# Substitutions in a nanobody against a bacterial ABM domain-containing protein

We began with a 115-residue nanobody whose three CDR loops sat against a mostly helical surface of a bacterial ABM domain-containing protein.

The target: MKDQEITVVYKWTAKAEKGNELKAIYEQVEKQMKENEPGALRVDCFFNESTGVLLVLDLFKDSDALGFHLGTTAAGHFPELLQIAQPGPFLFCGEVPEQLQQAAIGMGLDATFAPKAFGFERSIV

The starting nanobody: QLQLVESGGGLVQAGGSMRLSCAASRNVYPLLMGWHRQAPGKQRELVAKIWFGYPDYADSVKGRFTISRDNTKNTVYLQMNSLKVEDTAVYYCAARVLVKAKDYWGQGTQVTVSS

Structure prediction before any mutation:
């Protein structure tokens, strides 16, 4: 496993009758990440229709790619998302520098940070 | 209770440069800081924003304007180069507590670019 990579797992919970709008906004978020953020290595979005929960998994090349995402694409979309959904929690997995952790907390995210302890990656041939 | 005071505006010739400053009354480190502008008869538009150390710009100003910050002075700057007549506007500093969608605005500073 590349030791600089950061995984973020988080959710948005749509307000009543806002599930389709949440999905539509996140399609644009994913498109902007794909076009503008080469350090965003993987983005997966999962939606539960009965709960209105959008679960998102982001994989970033390193902490700079994470910070770039938070300050550009994420910051640009947060105002419209907050009108229609509740953010969080946000689970940051990997080595996030303390100053960036404090900035994310100060941004108001319900954030948890944990560096990697152990794991493996299997290659499928 | 956050107060923002812009300064540095004035008259400048096209092709010139100018730096705007936004002094905050307290620490704004975790906030999304931005510069907006409003030309006469136009809607207010975002020019540049910065969170932490990651800036972002409107397409119309990319490559010409630079947003930066000095956390020791609670100050955000907008360096404006290669100014055009269409950059003439009142420039406003803004701060947002992103998750709460609460905005704080300065009073604005006039920038006039003459040909």
């Amino acid at each position: 496993m590349k030791d600089q990579e950061i995984t973020v797992v988080y959710k948005w919970t749509a307000k009543a009758e806002k599930g389709n709008e949440l999905k539509a906004i996140y399609e644009q978020v994913e498109k902007q990440m794909k076009e503008n953020e080469p350090g965003a290595l993987r983005v997966d979005c999962f939606f539960n229709e009965s709960t209105g929960v959008l679960l998102v998994l982001d994989l970033f090349k390193d902490s700079d790619a994470l910070g770039f995402h938070l300050g550009t694409t994420a910051a640009g979309h947060f105002p419209e998302l907050l009108q229609i959904a509740q953010p969080g929690p946000f689970l940051f997995c990997g080595e996030v520098p303390e100053q960036l952790q404090q900035a994310a907390i100060g941004m108001g995210l319900d954030a948890t940070f944990a560096p990697k302890a152990f794991g493996f990656e299997r290659s499928i041939v | 209770q956050l107060q923002l005071v812009e300064s540095g505006g004035g008259l400048v010739q096209a092709g010139g440069s100018m730096r705007l400053s936004c002094a905050a009354s307290r620490n704004v480190y975790p906030l999304l800081m931005g510069w907006h502008r409003q030309a006469p008869g136009k809607q207010r538009e975002l020019v540049a924003k910065i969170w932490f150390g990651y800036p972002d710009y409107a397409d119309s100003v990319k490559g010409r304007f630079t947003i930066s910050r000095d956390n020791t002075k609670n100050t955000v700057y907008l360096q404006m180069n290669s100014l055009k007549v269409e950059d003439t506007a009142v420039y406003y500093c803004a701060a947002r507590v992103l998750v709460k969608a609460k905005d704080y605005w300065g009073q604005g500073t006039q920038v006039t670019v003459s040909s």

All structures and changes in binding here were predicted, not measured. Numbering runs sequentially along each chain and follows no antibody scheme.

In CDR2, W51 lay among hydrophobic residues of the target's helices, with F52 and Y54 alongside. In CDR3, L98 and V99 covered the patch around target F78 and M107, while CDR1 made lighter contact. Each mutant was built from the working design, the best nanobody so far, and compared with it.

1. L98→Q + A101→E changed CDR3, where L98 rested on target A75, F78 and M107, and A101 grazed target L82. For this mutant, expected binding was weaker than the starting design's. Its placement was uncertain, but a polar amide plausibly suited that greasy patch less than leucine did.

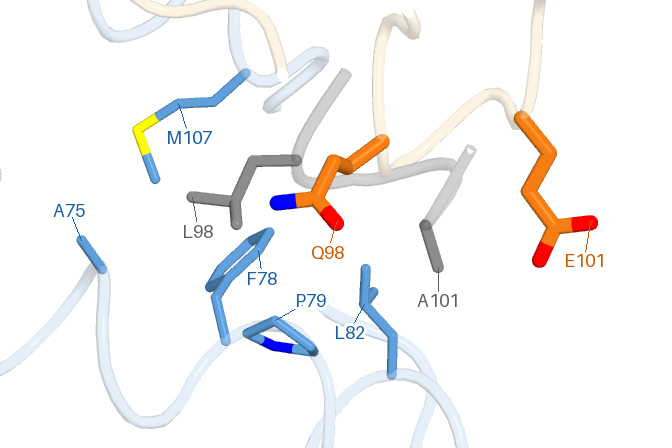
L98→Q + A101→E near target A75, F78, L82 and M107, with old side chains gray, new ones orange and target residues blue. The close-ups each come from a single predicted structure, whose polar contacts are dashed; the text goes by what most predictions agree on, which may be fewer bonds.

2. Y54→F + L98→A altered the same leucine and a tyrosine that hydrogen-bonded to target D64 while lying against G67 and F68. Predicted affinity was reduced. No reliable structure emerged, though losing the hydroxyl, most of the leucine side chain, or both could explain the drop.

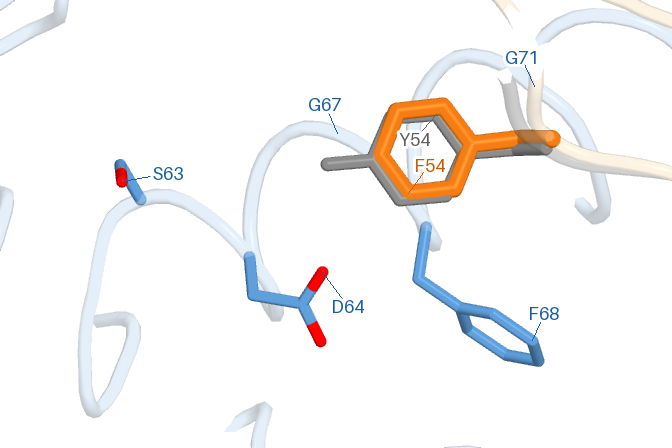
Y54→F, overlaid on the earlier pose, near target D64, G67 and F68.

3. W51→V + Y54→F paired that tyrosine substitution with a change to the tryptophan spanning target L70, G71, L100, A103 and M107. In the modelling, this pair underperformed the working design. The new contacts were unresolved, but valine was probably too small to cover the same surface.

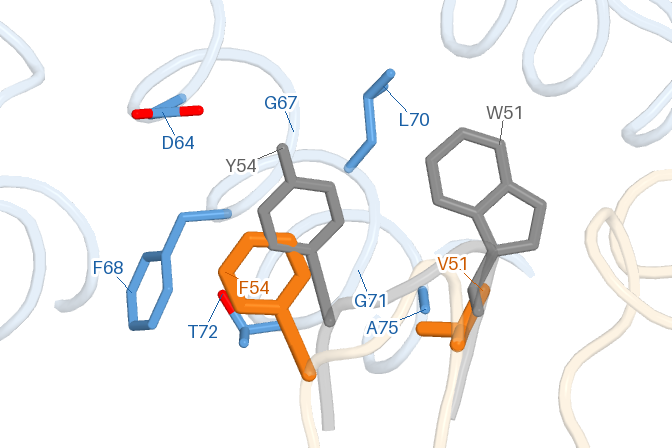
W51→V + Y54→F near target D64, F68, L70 and G71.

4. Y54→L + V99→H replaced the partner of target D64 and a valine that touched target F78, G108 and L109 and bonded, backbone to backbone, with M107. Once both were introduced, the computed interaction weakened. Without a dependable pose, we could only suspect the missing tyrosine hydrogen bond or histidine's polarity in nonpolar surroundings.

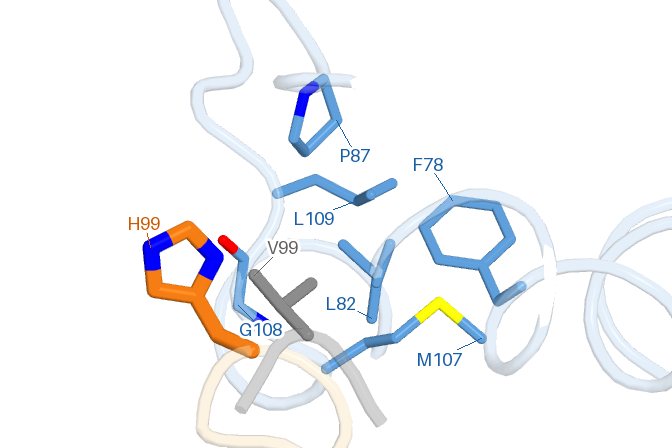
V99→H, overlaid on the earlier pose, near target F78, M107 and L109.

5. L32→T + K49→R changed a CDR1 and a CDR2 residue that both leaned on target A75. The prediction was that this nanobody might well bind more avidly, and it became the working design. R49 kept that contact, T32 had no steady partner, and binder Y29 eased off target Q99. The contacts did not explain the gain, and neither substitution was tested alone.

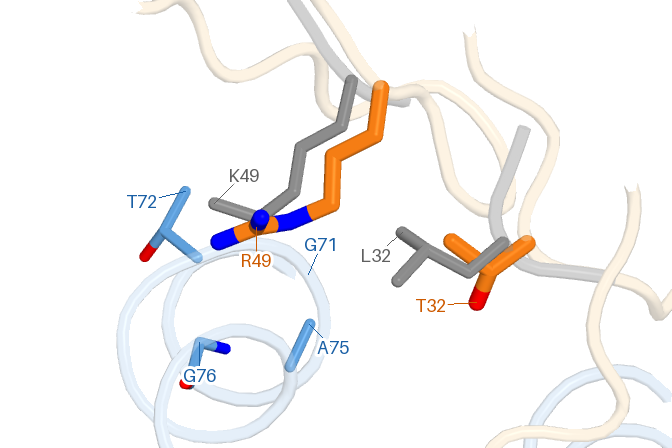
L32→T + K49→R near target T72, A75 and G76.

6. Y54→H + L98→P returned to the tyrosine beside target D64 and the leucine on target F78, whose backbone now also bonded to target M107. Together they strongly disfavored predicted binding, and no clear pose emerged. Proline lacks a backbone NH and may have distorted CDR3, while the shorter histidine may have missed the aspartate.

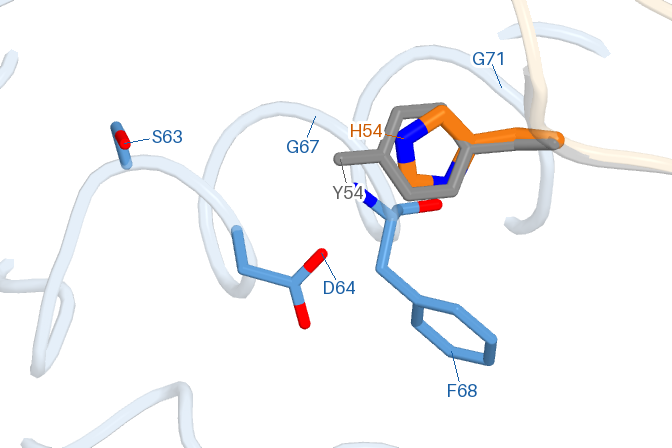
Y54→H, overlaid on the earlier pose, near target D64, G67 and F68.

7. F52→L + A101→R replaced a ring lying on target Q99, L100 and A103, and an alanine with no steady contact. Expected binding was weaker than the working design's. The geometry stayed uncertain: branched leucine might have fitted the helix poorly, or arginine might have disturbed CDR3.

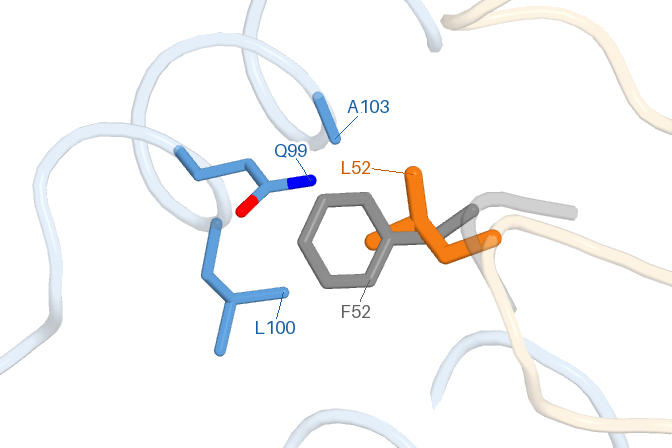
F52→L beside target Q99, L100 and A103.

8. V97→S + V99→W changed two CDR3 valines. The first skimmed target G106, M107 and G108, and the second nestled against target F78, M107, G108 and L109. Predicted affinity fell sharply. We had no trustworthy structure, but tryptophan may have been too bulky, and serine may have loosened the loop.

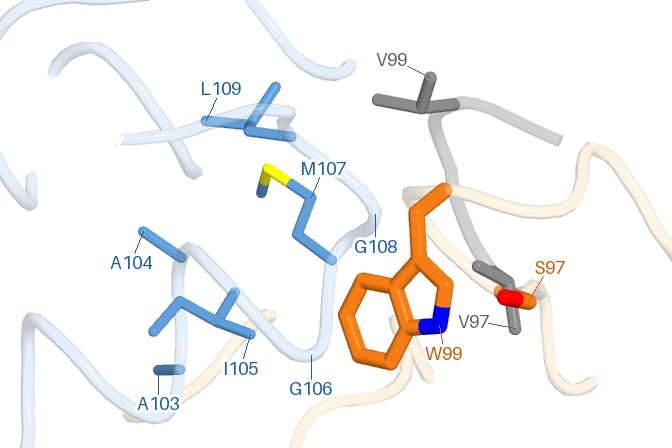
V97→S + V99→W, overlaid on the earlier pose, near target G106, M107, G108 and L109.

9. W51→S + V99→E altered the tryptophan between target L70 and L100 and the valine beside target F78. In the modelling, this mutant fell far short of the working design and could not be placed reliably. A small polar residue and a carboxylate were probably poor partners for two hydrophobic patches, since burying an unpaired charge is costly.

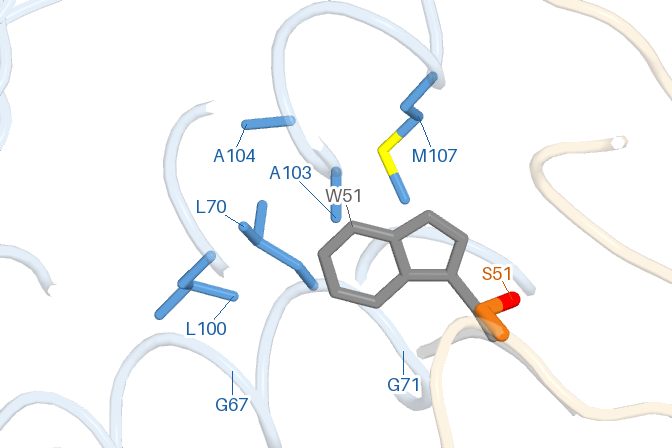
W51→S, overlaid on the earlier pose, near target L70, L100 and M107.

10. W51→F + L98→I exchanged two residues that both pressed on target M107. With these in place, the computed interaction weakened greatly. The new contacts were undetermined. Both side chains remained hydrophobic, which suggested that size or shape mattered at one position at least.

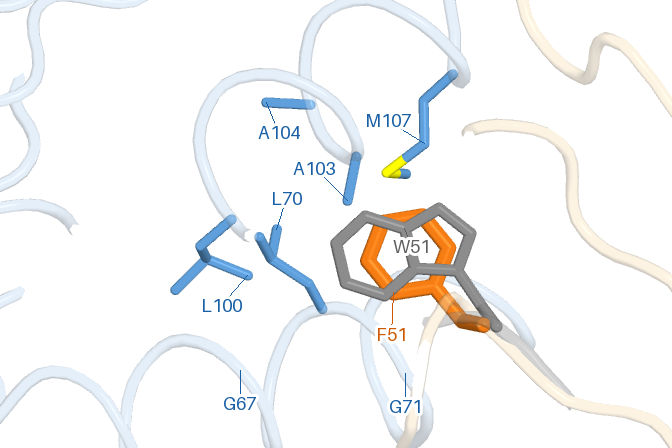
W51→F among target L70, G71, L100, A103 and M107.

11. R49→K + Y54→W changed the arginine on target A75 and the tyrosine bonded to target D64. This nanobody was predicted to bind far less avidly, with no settled pose. Lysine had been accommodated in the starting design, so suspicion fell more on tryptophan, which is larger than tyrosine and lacks its hydroxyl.

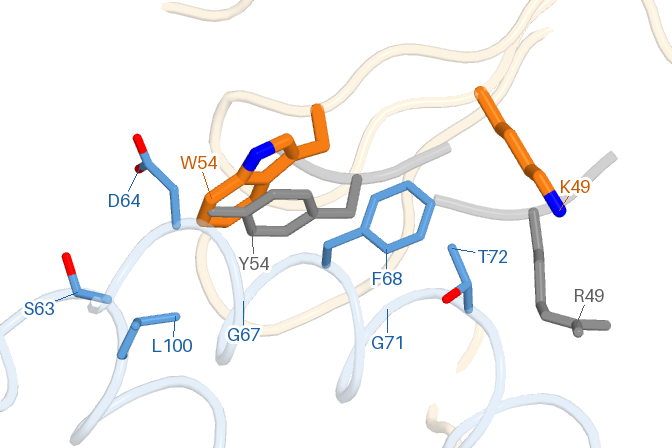
R49→K + Y54→W near target D64, G67, F68 and T72.

12. Y29→N + F52→R replaced a CDR1 tyrosine that just brushed target Q99 and the phenylalanine against target Q99, L100 and A103. The pair heavily disfavored modelled binding. Its arrangement was unclear, but arginine's charge may have been unwelcome on that largely nonpolar stretch of helix.

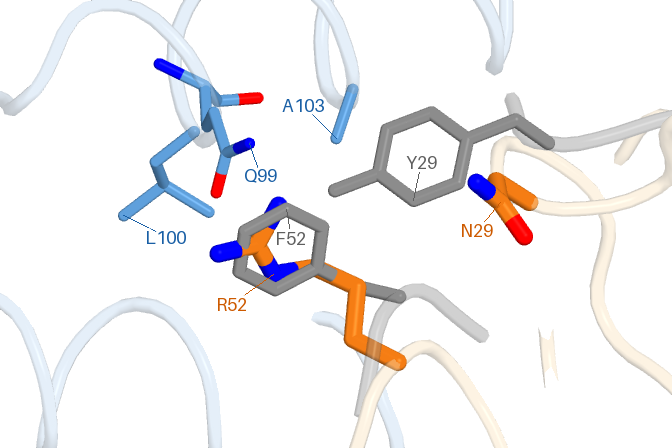
Y29→N + F52→R beside target Q99, L100 and A103.

13. P30→S + V99→M changed the CDR1 proline on target G106 and the valine against target F78, M107, G108 and L109. Expected binding was far stronger, and this became the working design. M99 kept the valine's contacts, including the backbone hydrogen bond, and reached further to target W12, P87 and F90. S30 touched target A103 as well as G106. A long, flexible side chain probably filled hydrophobic space that valine had left empty, although serine may have contributed too.

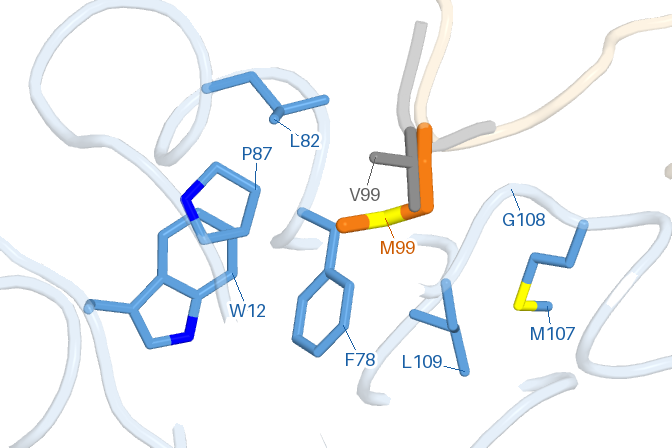
V99→M among target W12, F78, P87, M107 and L109.

14. Y29→L + M99→T replaced the tyrosine, now resting on target A103, and that far-reaching methionine. Predicted affinity was greatly reduced. L29 had no steady contact. T99 hydrogen-bonded to the backbone of target M107 and still touched F78 and G108, but lost target W12, P87, F90 and L109. That supported the idea that nonpolar reach mattered here.

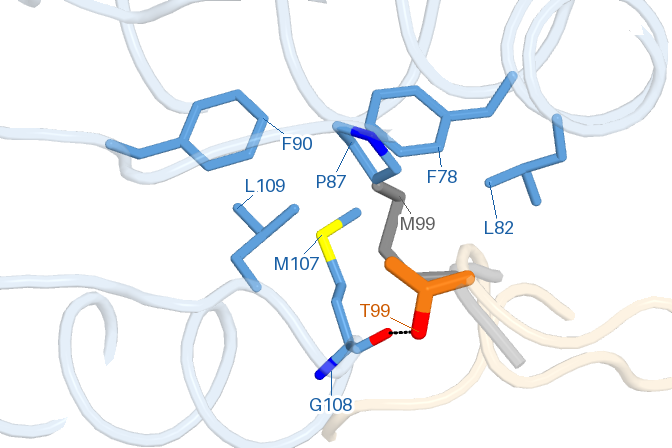
M99→T near target F78, P87, F90 and M107.

15. T32→L + F52→M restored leucine where threonine had no steady partner and replaced the ring on target Q99, L100 and A103. In the modelling, this mutant outperformed the working design and took its place. L32 regained target A75, M52 held target L100 and A103 but not Q99, and binder V97 settled onto target M107. The added packing may have helped, as may methionine's ability to mould itself to a helix.

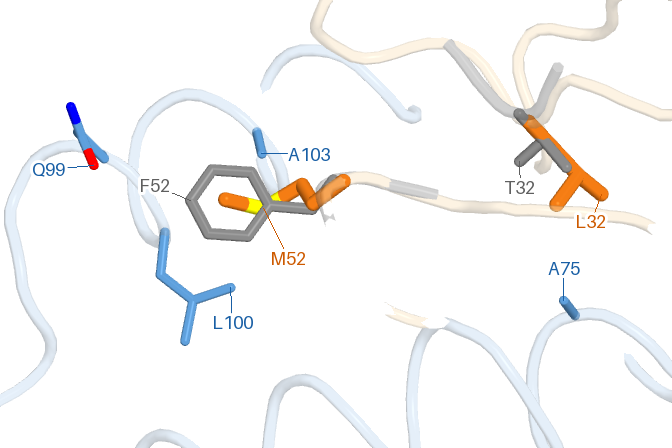
T32→L + F52→M near target A75, Q99, L100 and A103.

16. V97→D + L98→I changed the valine on target M107 and the leucine covering target A75, F78, P79 and M107. Once they were introduced, the computed interaction weakened markedly. D97 only grazed target M107, and I98 lost target P79. Binder R49 also left target A75, and M99 lost its backbone hydrogen bond. The new charge or isoleucine's branching near the backbone may have shifted CDR3.

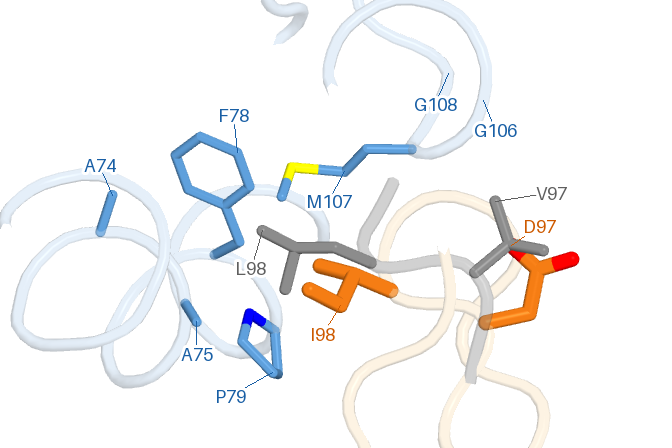
V97→D + L98→I near target A75, F78, P79 and M107.

17. Y29→T + W51→S replaced a tyrosine that touched target A103 and bonded to the backbone of Q99, along with the tryptophan bridging the target's helices. The prediction was for much less avid binding. T29 made no steady contact, and S51 kept only target G71. Binder M52 and Y54 also came to touch that glycine, while L32 and R49 lost target A75. Those rearrangements apparently could not make up for the missing rings.

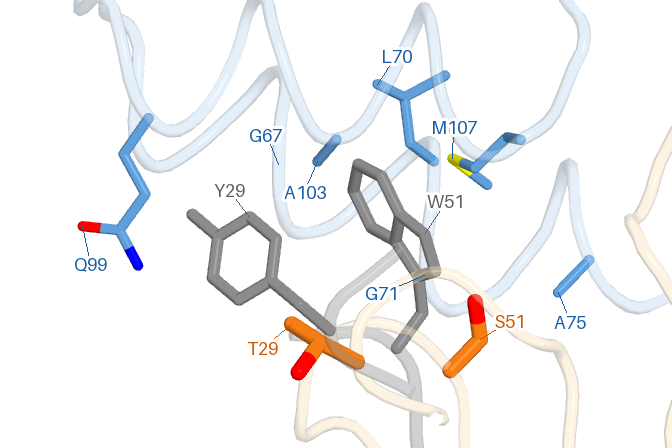
Y29→T + W51→S near target L70, G71, Q99, A103 and M107.

18. R49→F + Y54→F altered the arginine on target A75 and the tyrosine bonded to target D64. These CDR2 substitutions strongly disfavored predicted binding. F49 touched target A75 and G76, and F54 lay on target G67, F68 and G71, but the hydrogen bond was gone. Binder R96 and V97 also lost target P79 and M107, respectively. Extra nonpolar contact seemed a poor trade for the polar groups.

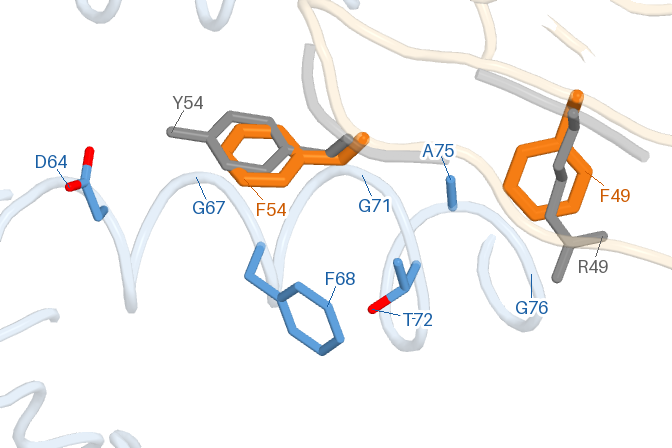
R49→F + Y54→F near target D64, F68, A75 and G76.

The best design overall was mutant 15, predicted to bind far better than the start. It carried P30→S + K49→R + F52→M + V99→M, with position 32 back at leucine.

Its sequence: QLQLVESGGGLVQAGGSMRLSCAASRNVYSLLMGWHRQAPGKQRELVARIWMGYPDYADSVKGRFTISRDNTKNTVYLQMNSLKVEDTAVYYCAARVLMKAKDYWGQGTQVTVSS

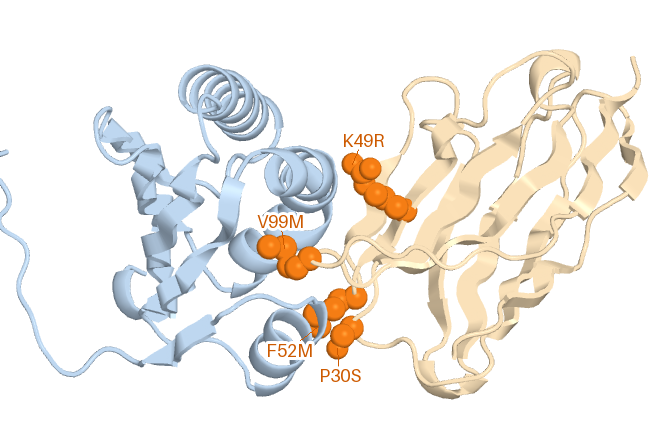
The final complex, with the target pale blue, the nanobody pale orange and side chains that differ from the start as orange spheres.

So what did this target want? The predictions favored closely fitted hydrophobic side chains: tryptophan at binder position 51 between the helices, leucine at 98 against target F78 and P79, and methionine at 99 reaching toward target P87 while its backbone bonded to M107. They also favored tyrosine at 54, offering a hydroxyl to target D64. The binder's S30, L32, R49 and M52 accompanied that core, though paired substitutions left each residue's share uncertain.

The things to avoid, by these predictions, were shrinking W51, replacing Y54 or L98 even with close relatives, putting polar or very bulky residues at 99, and bringing charge onto the hydrophobic patches.